Biochemist: The target is 7,8-dihydroneopterin aldolase from Chitinophagaceae: MFVIQLNNLEFFAHHGIHEEERILGNSFIVNLSCSLKTYVDGVNKIEETVNYVSVYDIVKKRMAIPTPLLETVAKEIADEIAESDKRIQRIAVSIEKKGPPVAGMQGSVAVQYLKGF

The starting minibinder is: SEFERRARRILDRFLREVKGPSPELIKIVNFLKNKFIELYSKYERQPGKRAYYSSRLRYLRYRFVRWLRRVVPEDEIRRVAEDLAELFRDSLN

Predicted structure:
Amino acid sequence: MFVIQLNNLEFFAHHGIHEEERILGNSFIVNLSCSLKTYVDGVNKIEETVNYVSVYDIVKKRMAIPTPLLETVAKEIADEIAESDKRIQRIAVSIEKKGPPVAGMQGSVAVQYLKGF
Amino acid sequence: SEFERRARRILDRFLREVKGPSPELIKIVNFLKNKFIELYSKYERQPGKRAYYSSRLRYLRYRFVRWLRRVVPEDEIRRVAEDLAELFRDSLN
Repeated sequence: MFVIQLNNLEFFAHHGIHEEERILGNSFIVNLSCSLKTYVDGVNKIEETVNYVSVYDIVKKRMAIPTPLLETVAKEIADEIAESDKRIQRIAVSIEKKGPPVAGMQGSVAVQYLKGF
Repeated sequence: SEFERRARRILDRFLREVKGPSPELIKIVNFLKNKFIELYSKYERQPGKRAYYSSRLRYLRYRFVRWLRRVVPEDEIRRVAEDLAELFRDSLN
């Protein structure tokens, strides 16, 4: 089984439940992985692997649509990727919102959606 | 309220002094001015939720200053950042 990863994809987007979040925007980091069936002889052609340019375009398009909950965004990205390439058996999508979610807290908050696990 | 009067003074002065402000900058600063005032009113009126509204206000100030640094030169935001810090120090403790 091959896993294709798109790592540390950075977006500036306007997701959030609070009005000021939707107006000011935030920086987000997306990490995702797609698992494919493995052939005995391996992968030798571009058609036999995930088109990660197409996967990136799905992520980019969905991240541009302001949405209250990151859980919704992650699920819809995974669903769209699954529809775009039926060979994909498992998808993991992680969306991290950069910056502290509350005053005084260091670090960040992220959601992860697991499809096909 | 005294918070409202000071917040308006601070942010209205910033808009007068900033060089060549875009219409979007003006719109967002006026929105945030009103949001500060709204959240502070809730902070005053809801003693059981003061920690929540204090946290909301402090985070909003942090986000505002961070956003300003993307669109305004640092030397033009120093005063408004300092004045807001002083206002919040005086008002939330």

Structural biologist: All the structures and outcomes here are predicted rather than measured, so real binding may differ.

Biochemist: What does the first round's mutation, Ser55→Leu in the binder's third helix, do?

Structural biologist: It ranks about the same, so the start remains the parent sequence. Serine only grazes the target's Val102 and Ala103, and the leucine cannot be placed reliably.

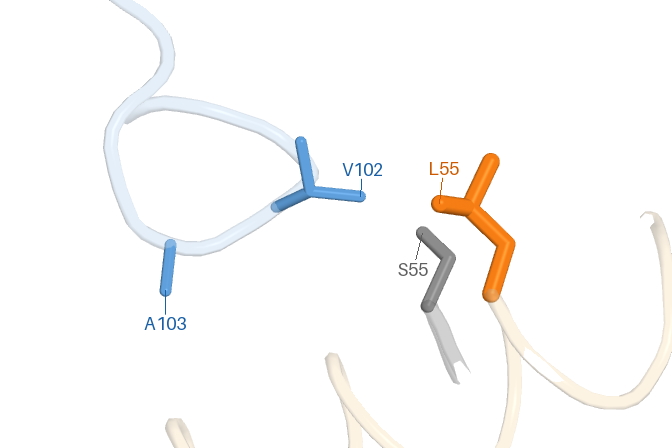
Ser55→Leu, with the old side chain in gray, the new one in orange, and target Val102 and Ala103 in blue. Throughout, dashed lines are the polar contacts of just the one model drawn; the text follows the consensus of the predictions, so the two can differ.

Biochemist: And Arg66→Tyr, farther along that helix?

Structural biologist: Predicted binding hardly changes, and arginine stays. Tyrosine turns a faint contact with target Ser27 into a hydrogen bond, and binder Tyr59 gains contact with target Pro101, without evident benefit.

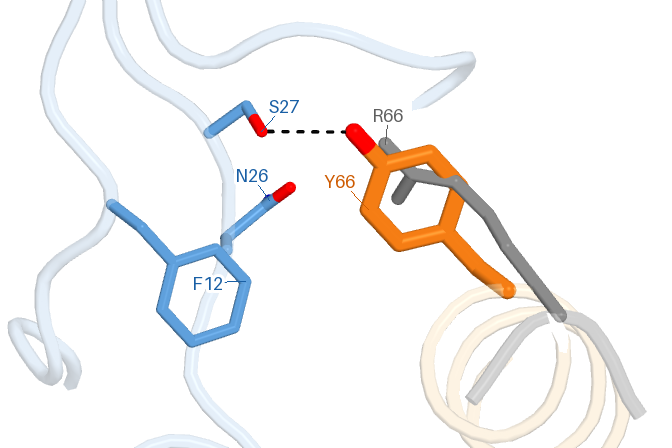
Arg66→Tyr beside target Phe12, Asn26 and Ser27.

Biochemist: How does Ser55→Thr fare?

Structural biologist: It ranks level with the parent sequence and is set aside. Threonine's extra methyl group allows fuller contact with Val102 in a target loop, but that seems to count for little.

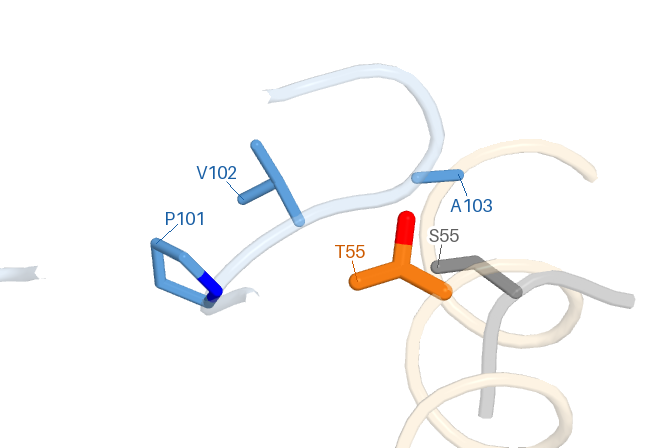
Ser55→Thr with target Pro101, Val102 and Ala103.

Biochemist: What about Lys35→Glu, in the binder's second helix?

Structural biologist: That is predicted to weaken binding, so lysine stays. It forms a salt bridge with target Glu19, whereas the glutamate has no clear position. Losing the attraction between opposite charges is the likely cost.

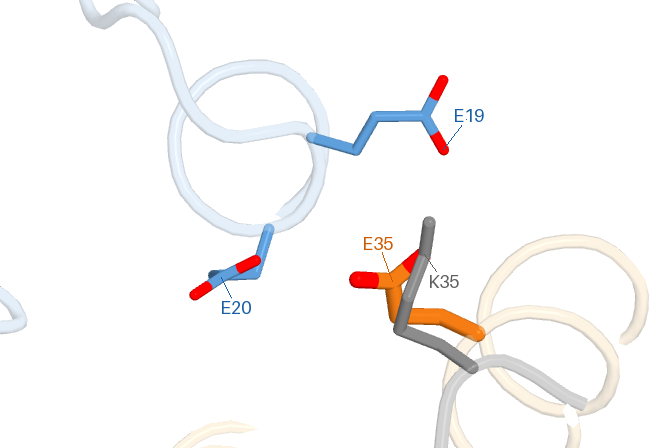
Lys35→Glu near target Glu19 and Glu20.

Biochemist: What happens with Ser55→Phe?

Structural biologist: The ranking barely moves, and serine is retained. The ring's placement is uncertain, so there is no sign that its bulk improves on serine's light contact with target Val102 and Ala103.

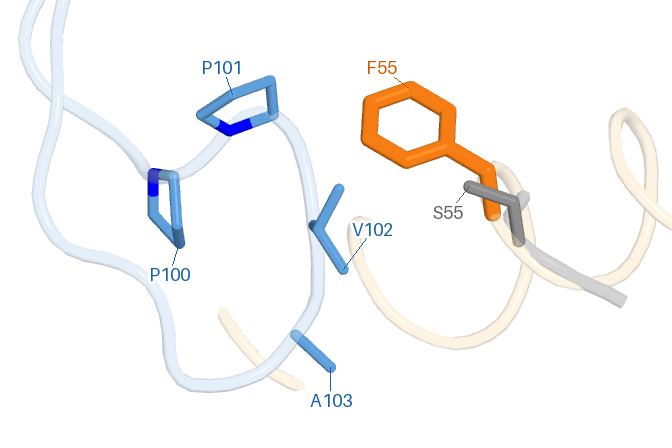
Ser55→Phe alongside target Pro100, Pro101, Val102 and Ala103.

Biochemist: And Leu60→Ile, in the third helix?

Structural biologist: It ranks about equally, leaving the parent sequence unchanged. Both isomers rest against target Glu20, so the position of the branch appears unimportant here.

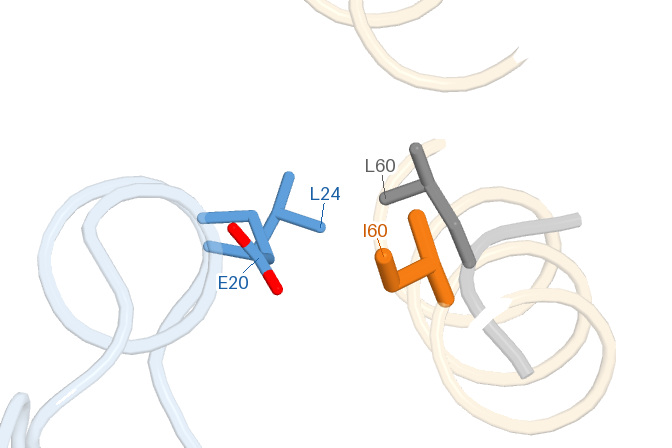
Leu60→Ile with target Glu20 and Leu24.

Biochemist: What does Arg70→Phe do, on the same helix?

Structural biologist: Predicted binding is much the same, and the mutation is dropped. Arginine lies against target Phe12, while phenylalanine finds no lasting partner. Binder Phe31 also loses contact with target Glu20, suggesting that neither contact is decisive.

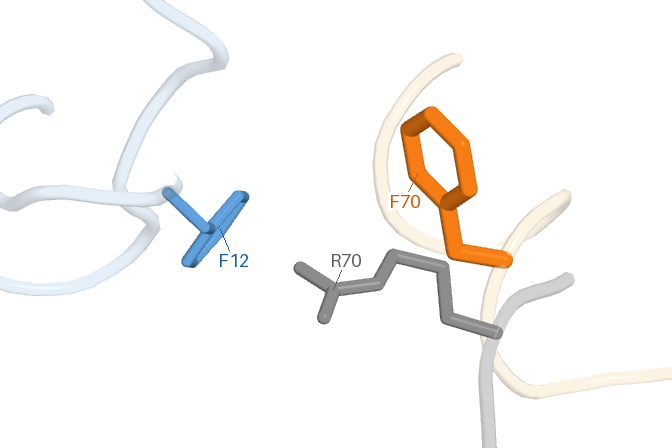
Arg70→Phe and target Phe12.

Biochemist: How about Arg63→Leu, also in the third helix?

Structural biologist: This ranks far better and becomes the parent sequence. Arginine hydrogen-bonds to the backbone of target Gly25 and touches Asn26. Leucine instead nestles among the target's Glu20, Glu21, Leu24 and Asn26. Even charged side chains have nonpolar stretches, and a compact hydrophobic residue probably fits well between those and Leu24.

The neighbours adjust too. Binder Tyr59 leaves target Pro100 to lean on and hydrogen-bond with Glu21, and binder Ile28 replaces Leu32 against target Leu24.

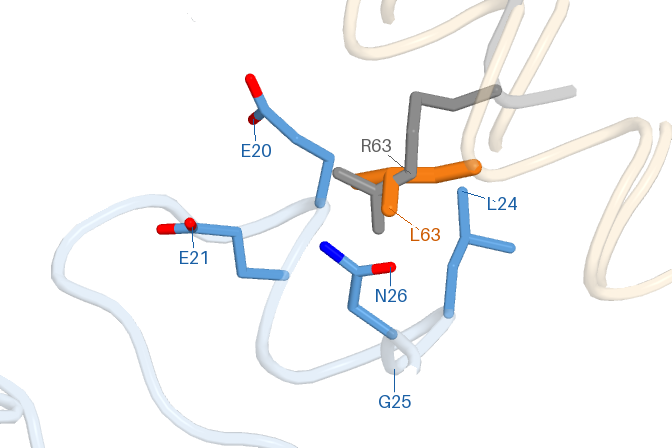
Arg63→Leu among target Glu20, Glu21, Leu24, Gly25 and Asn26.

Biochemist: With that in place, what comes of Tyr59→Trp, one helical turn away?

Structural biologist: It ranks worse, so tyrosine stays. Tyrosine hydrogen-bonds to target Glu21 and Asn26 and rests against Glu21 and Lys97. Tryptophan keeps the Glu21 bond and Lys97 contact and reaches the target loop from Gly99 to Pro101, but loses the Asn26 bond. Binder Ile28 and Phe31 also part from target Leu24 and Glu20, respectively. The added loop contact apparently cannot make up for these losses.

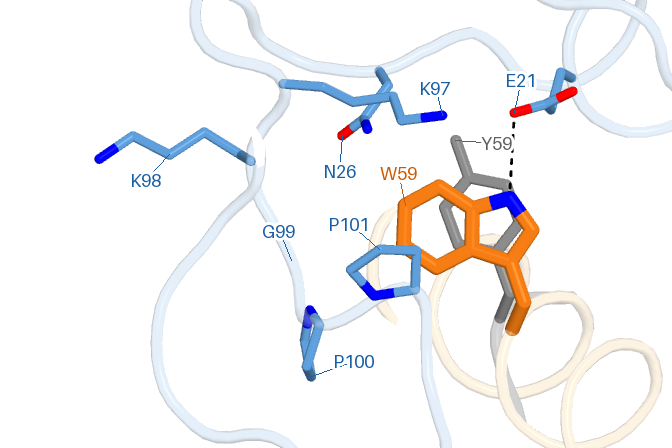
Tyr59→Trp with target Glu21, Asn26 and Lys97 through Pro101.

Biochemist: What is the outcome for Leu63→Asp?

Structural biologist: It is predicted to weaken binding greatly and is discarded. Aspartate only skims target Leu24 and Asn26, and its charge probably suits the acidic surroundings poorly. Binder Lys35 also loses its salt bridge, and Tyr59 its hydrogen bond to target Glu21.

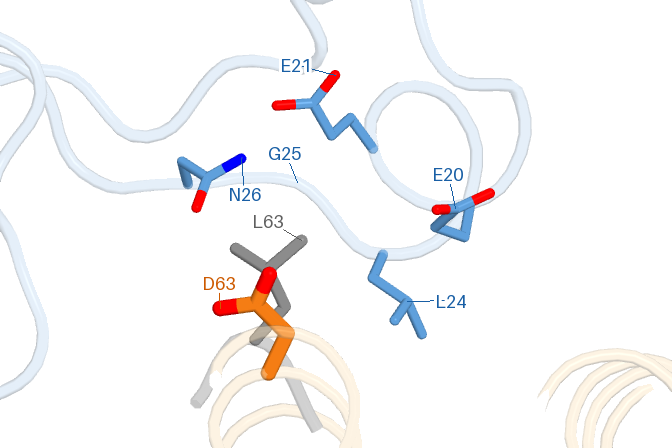
Leu63→Asp among target Glu20, Glu21, Leu24, Gly25 and Asn26.

Biochemist: And the round with Arg66→Asn?

Structural biologist: That ranks better, so Asn66 joins Leu63 in the parent sequence. In this background arginine both lies against target Ser27 and hydrogen-bonds to it, while asparagine keeps only the bond. The contacts don't explain the gain, though a shorter side chain may cost less to hold still.

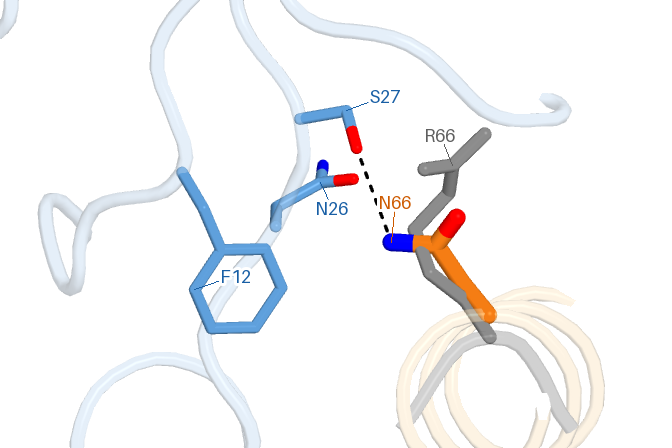
Arg66→Asn beside target Phe12, Asn26 and Ser27.

Biochemist: How does Lys35→Asp compare?

Structural biologist: Weaker binding is predicted, and lysine is kept. The salt bridge to target Glu19 disappears, and aspartate sits near the similarly charged target Glu20. Binder Ile28 also gives way to Leu32 at target Leu24. A close approach between binder Glu38 and target Glu19 is relieved, but both acidic replacements suggest that position 35 prefers a positive charge.

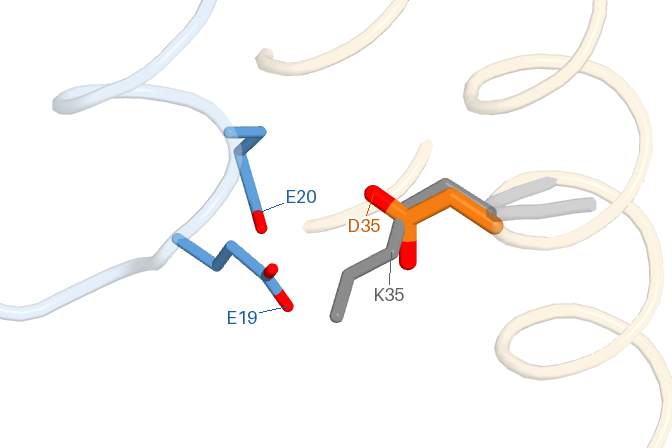
Lys35→Asp near target Glu19 and Glu20.

Biochemist: What about Tyr59→Glu?

Structural biologist: The design ranks worse and is not carried forward. Glutamate makes a salt bridge with target Lys97, but gives up tyrosine's hydrogen bonds and brings a negative charge near target Glu21. Those costs seem to outweigh both the bridge and a new hydrogen bond from binder Tyr52 to target His18.

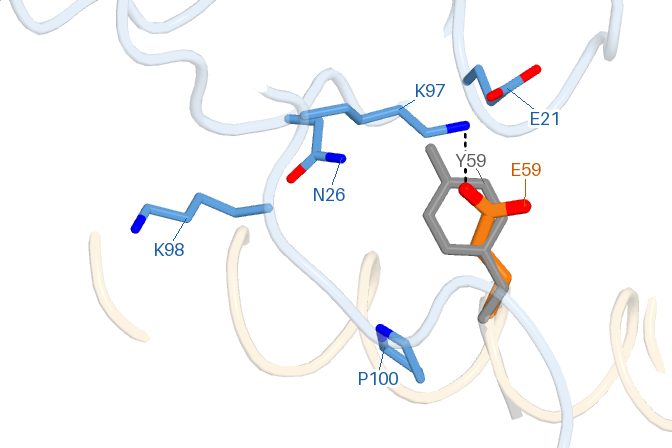
Tyr59→Glu with target Glu21, Asn26, Lys97, Lys98 and Pro100.

Biochemist: Where does Leu63→Lys rank?

Structural biologist: Far worse, so leucine stays. Lysine touches target Leu24 and hydrogen-bonds to Asn26 and the Gly25 backbone, partly resembling the original arginine. It loses leucine's contacts with target Glu20 and Glu21 and forms no salt bridge with either. Despite the nearby acids, this spot seems to favor nonpolar packing.

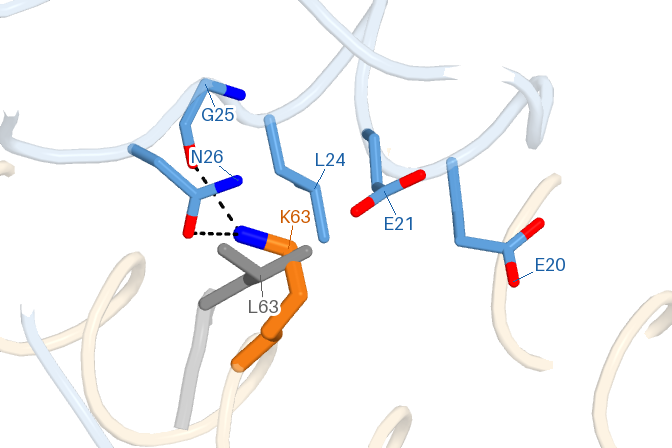
Leu63→Lys among target Glu20, Glu21, Leu24, Gly25 and Asn26.

Biochemist: And Leu63→Met?

Structural biologist: This mutation is predicted to weaken binding, and the parent sequence stands. Methionine meets the same target residues as leucine, but binder Tyr59 loses its bond to target Glu21 and binder Ser55 its contact with target Val102. New contacts from binder Tyr52 and Arg58 apparently don't compensate. Leucine's branched, less flexible shape may support its neighbours better.

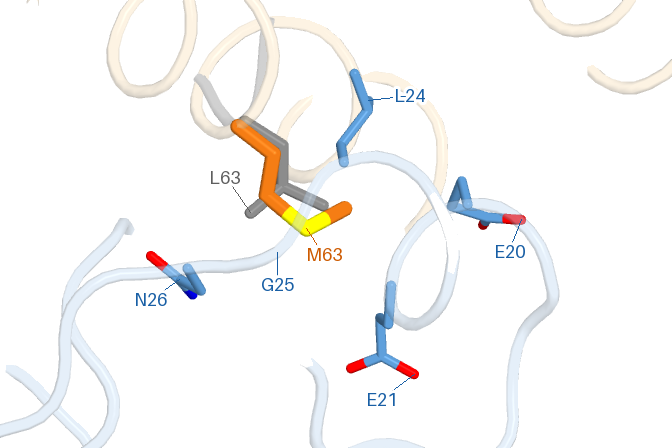
Leu63→Met among target Glu20, Glu21, Leu24, Gly25 and Asn26.

Biochemist: What does Trp67→Val do, in the third helix?

Structural biologist: It leaves the ranking essentially unchanged, and tryptophan remains. The large ring lies against target Leu24, whereas valine meets target Phe12, so one hydrophobic contact may substitute for the other.

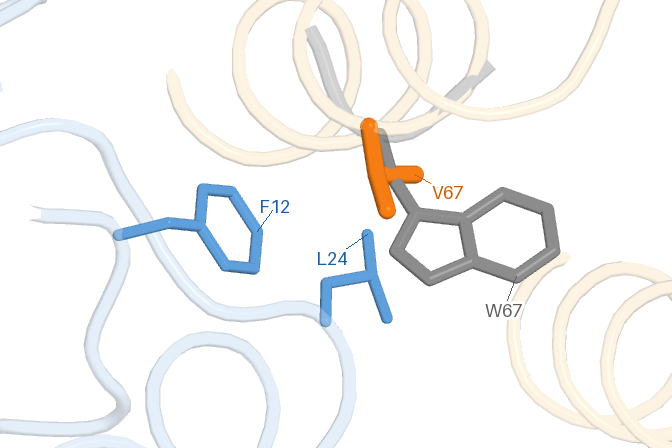
Trp67→Val with target Phe12 and Leu24.

Biochemist: Which design ranks best overall?

Structural biologist: The one carrying Arg63→Leu and Arg66→Asn. It ranks far better than the start, and its interface is predicted with confidence. Its sequence is: SEFERRARRILDRFLREVKGPSPELIKIVNFLKNKFIELYSKYERQPGKRAYYSSRLRYLRYLFVNWLRRVVPEDEIRRVAEDLAELFRDSLN

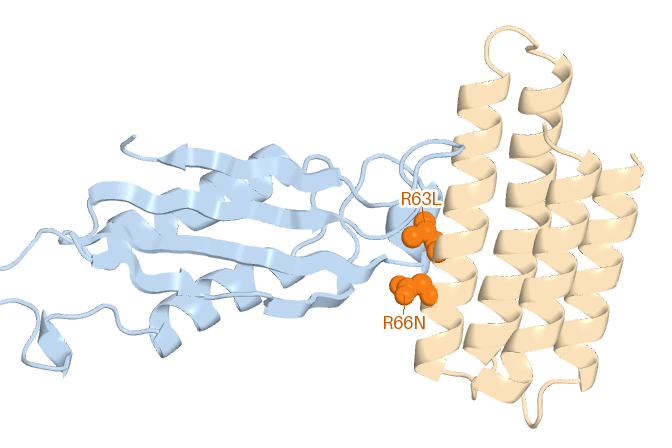
The final complex, with the target pale blue, the binder pale orange, and the side chains from Arg63→Leu and Arg66→Asn as orange spheres.

Biochemist: So what does this target want from a binder?

Structural biologist: The predictions favor leucine at binder position 63, seated among target Glu20, Glu21, Leu24 and Asn26. Around it they favor tyrosine at 59, hydrogen-bonding to target Glu21 and Asn26, a positive lysine at 35 facing target Glu19, and a small polar asparagine at 66 beside target Ser27.

Binder Ile28 and Phe31 help cover the target helix, Arg56 pairs with target Glu20, and Tyr62 lies along the target's Lys98 to Pro100, although no round tests these positions. Binder positions 55, 60, 67 and 70 tolerate the replacements tried without gaining from them.

The predictions argue against charged residues at 63, acids at 35 or 59, and even the seemingly conservative methionine at 63 or tryptophan at 59.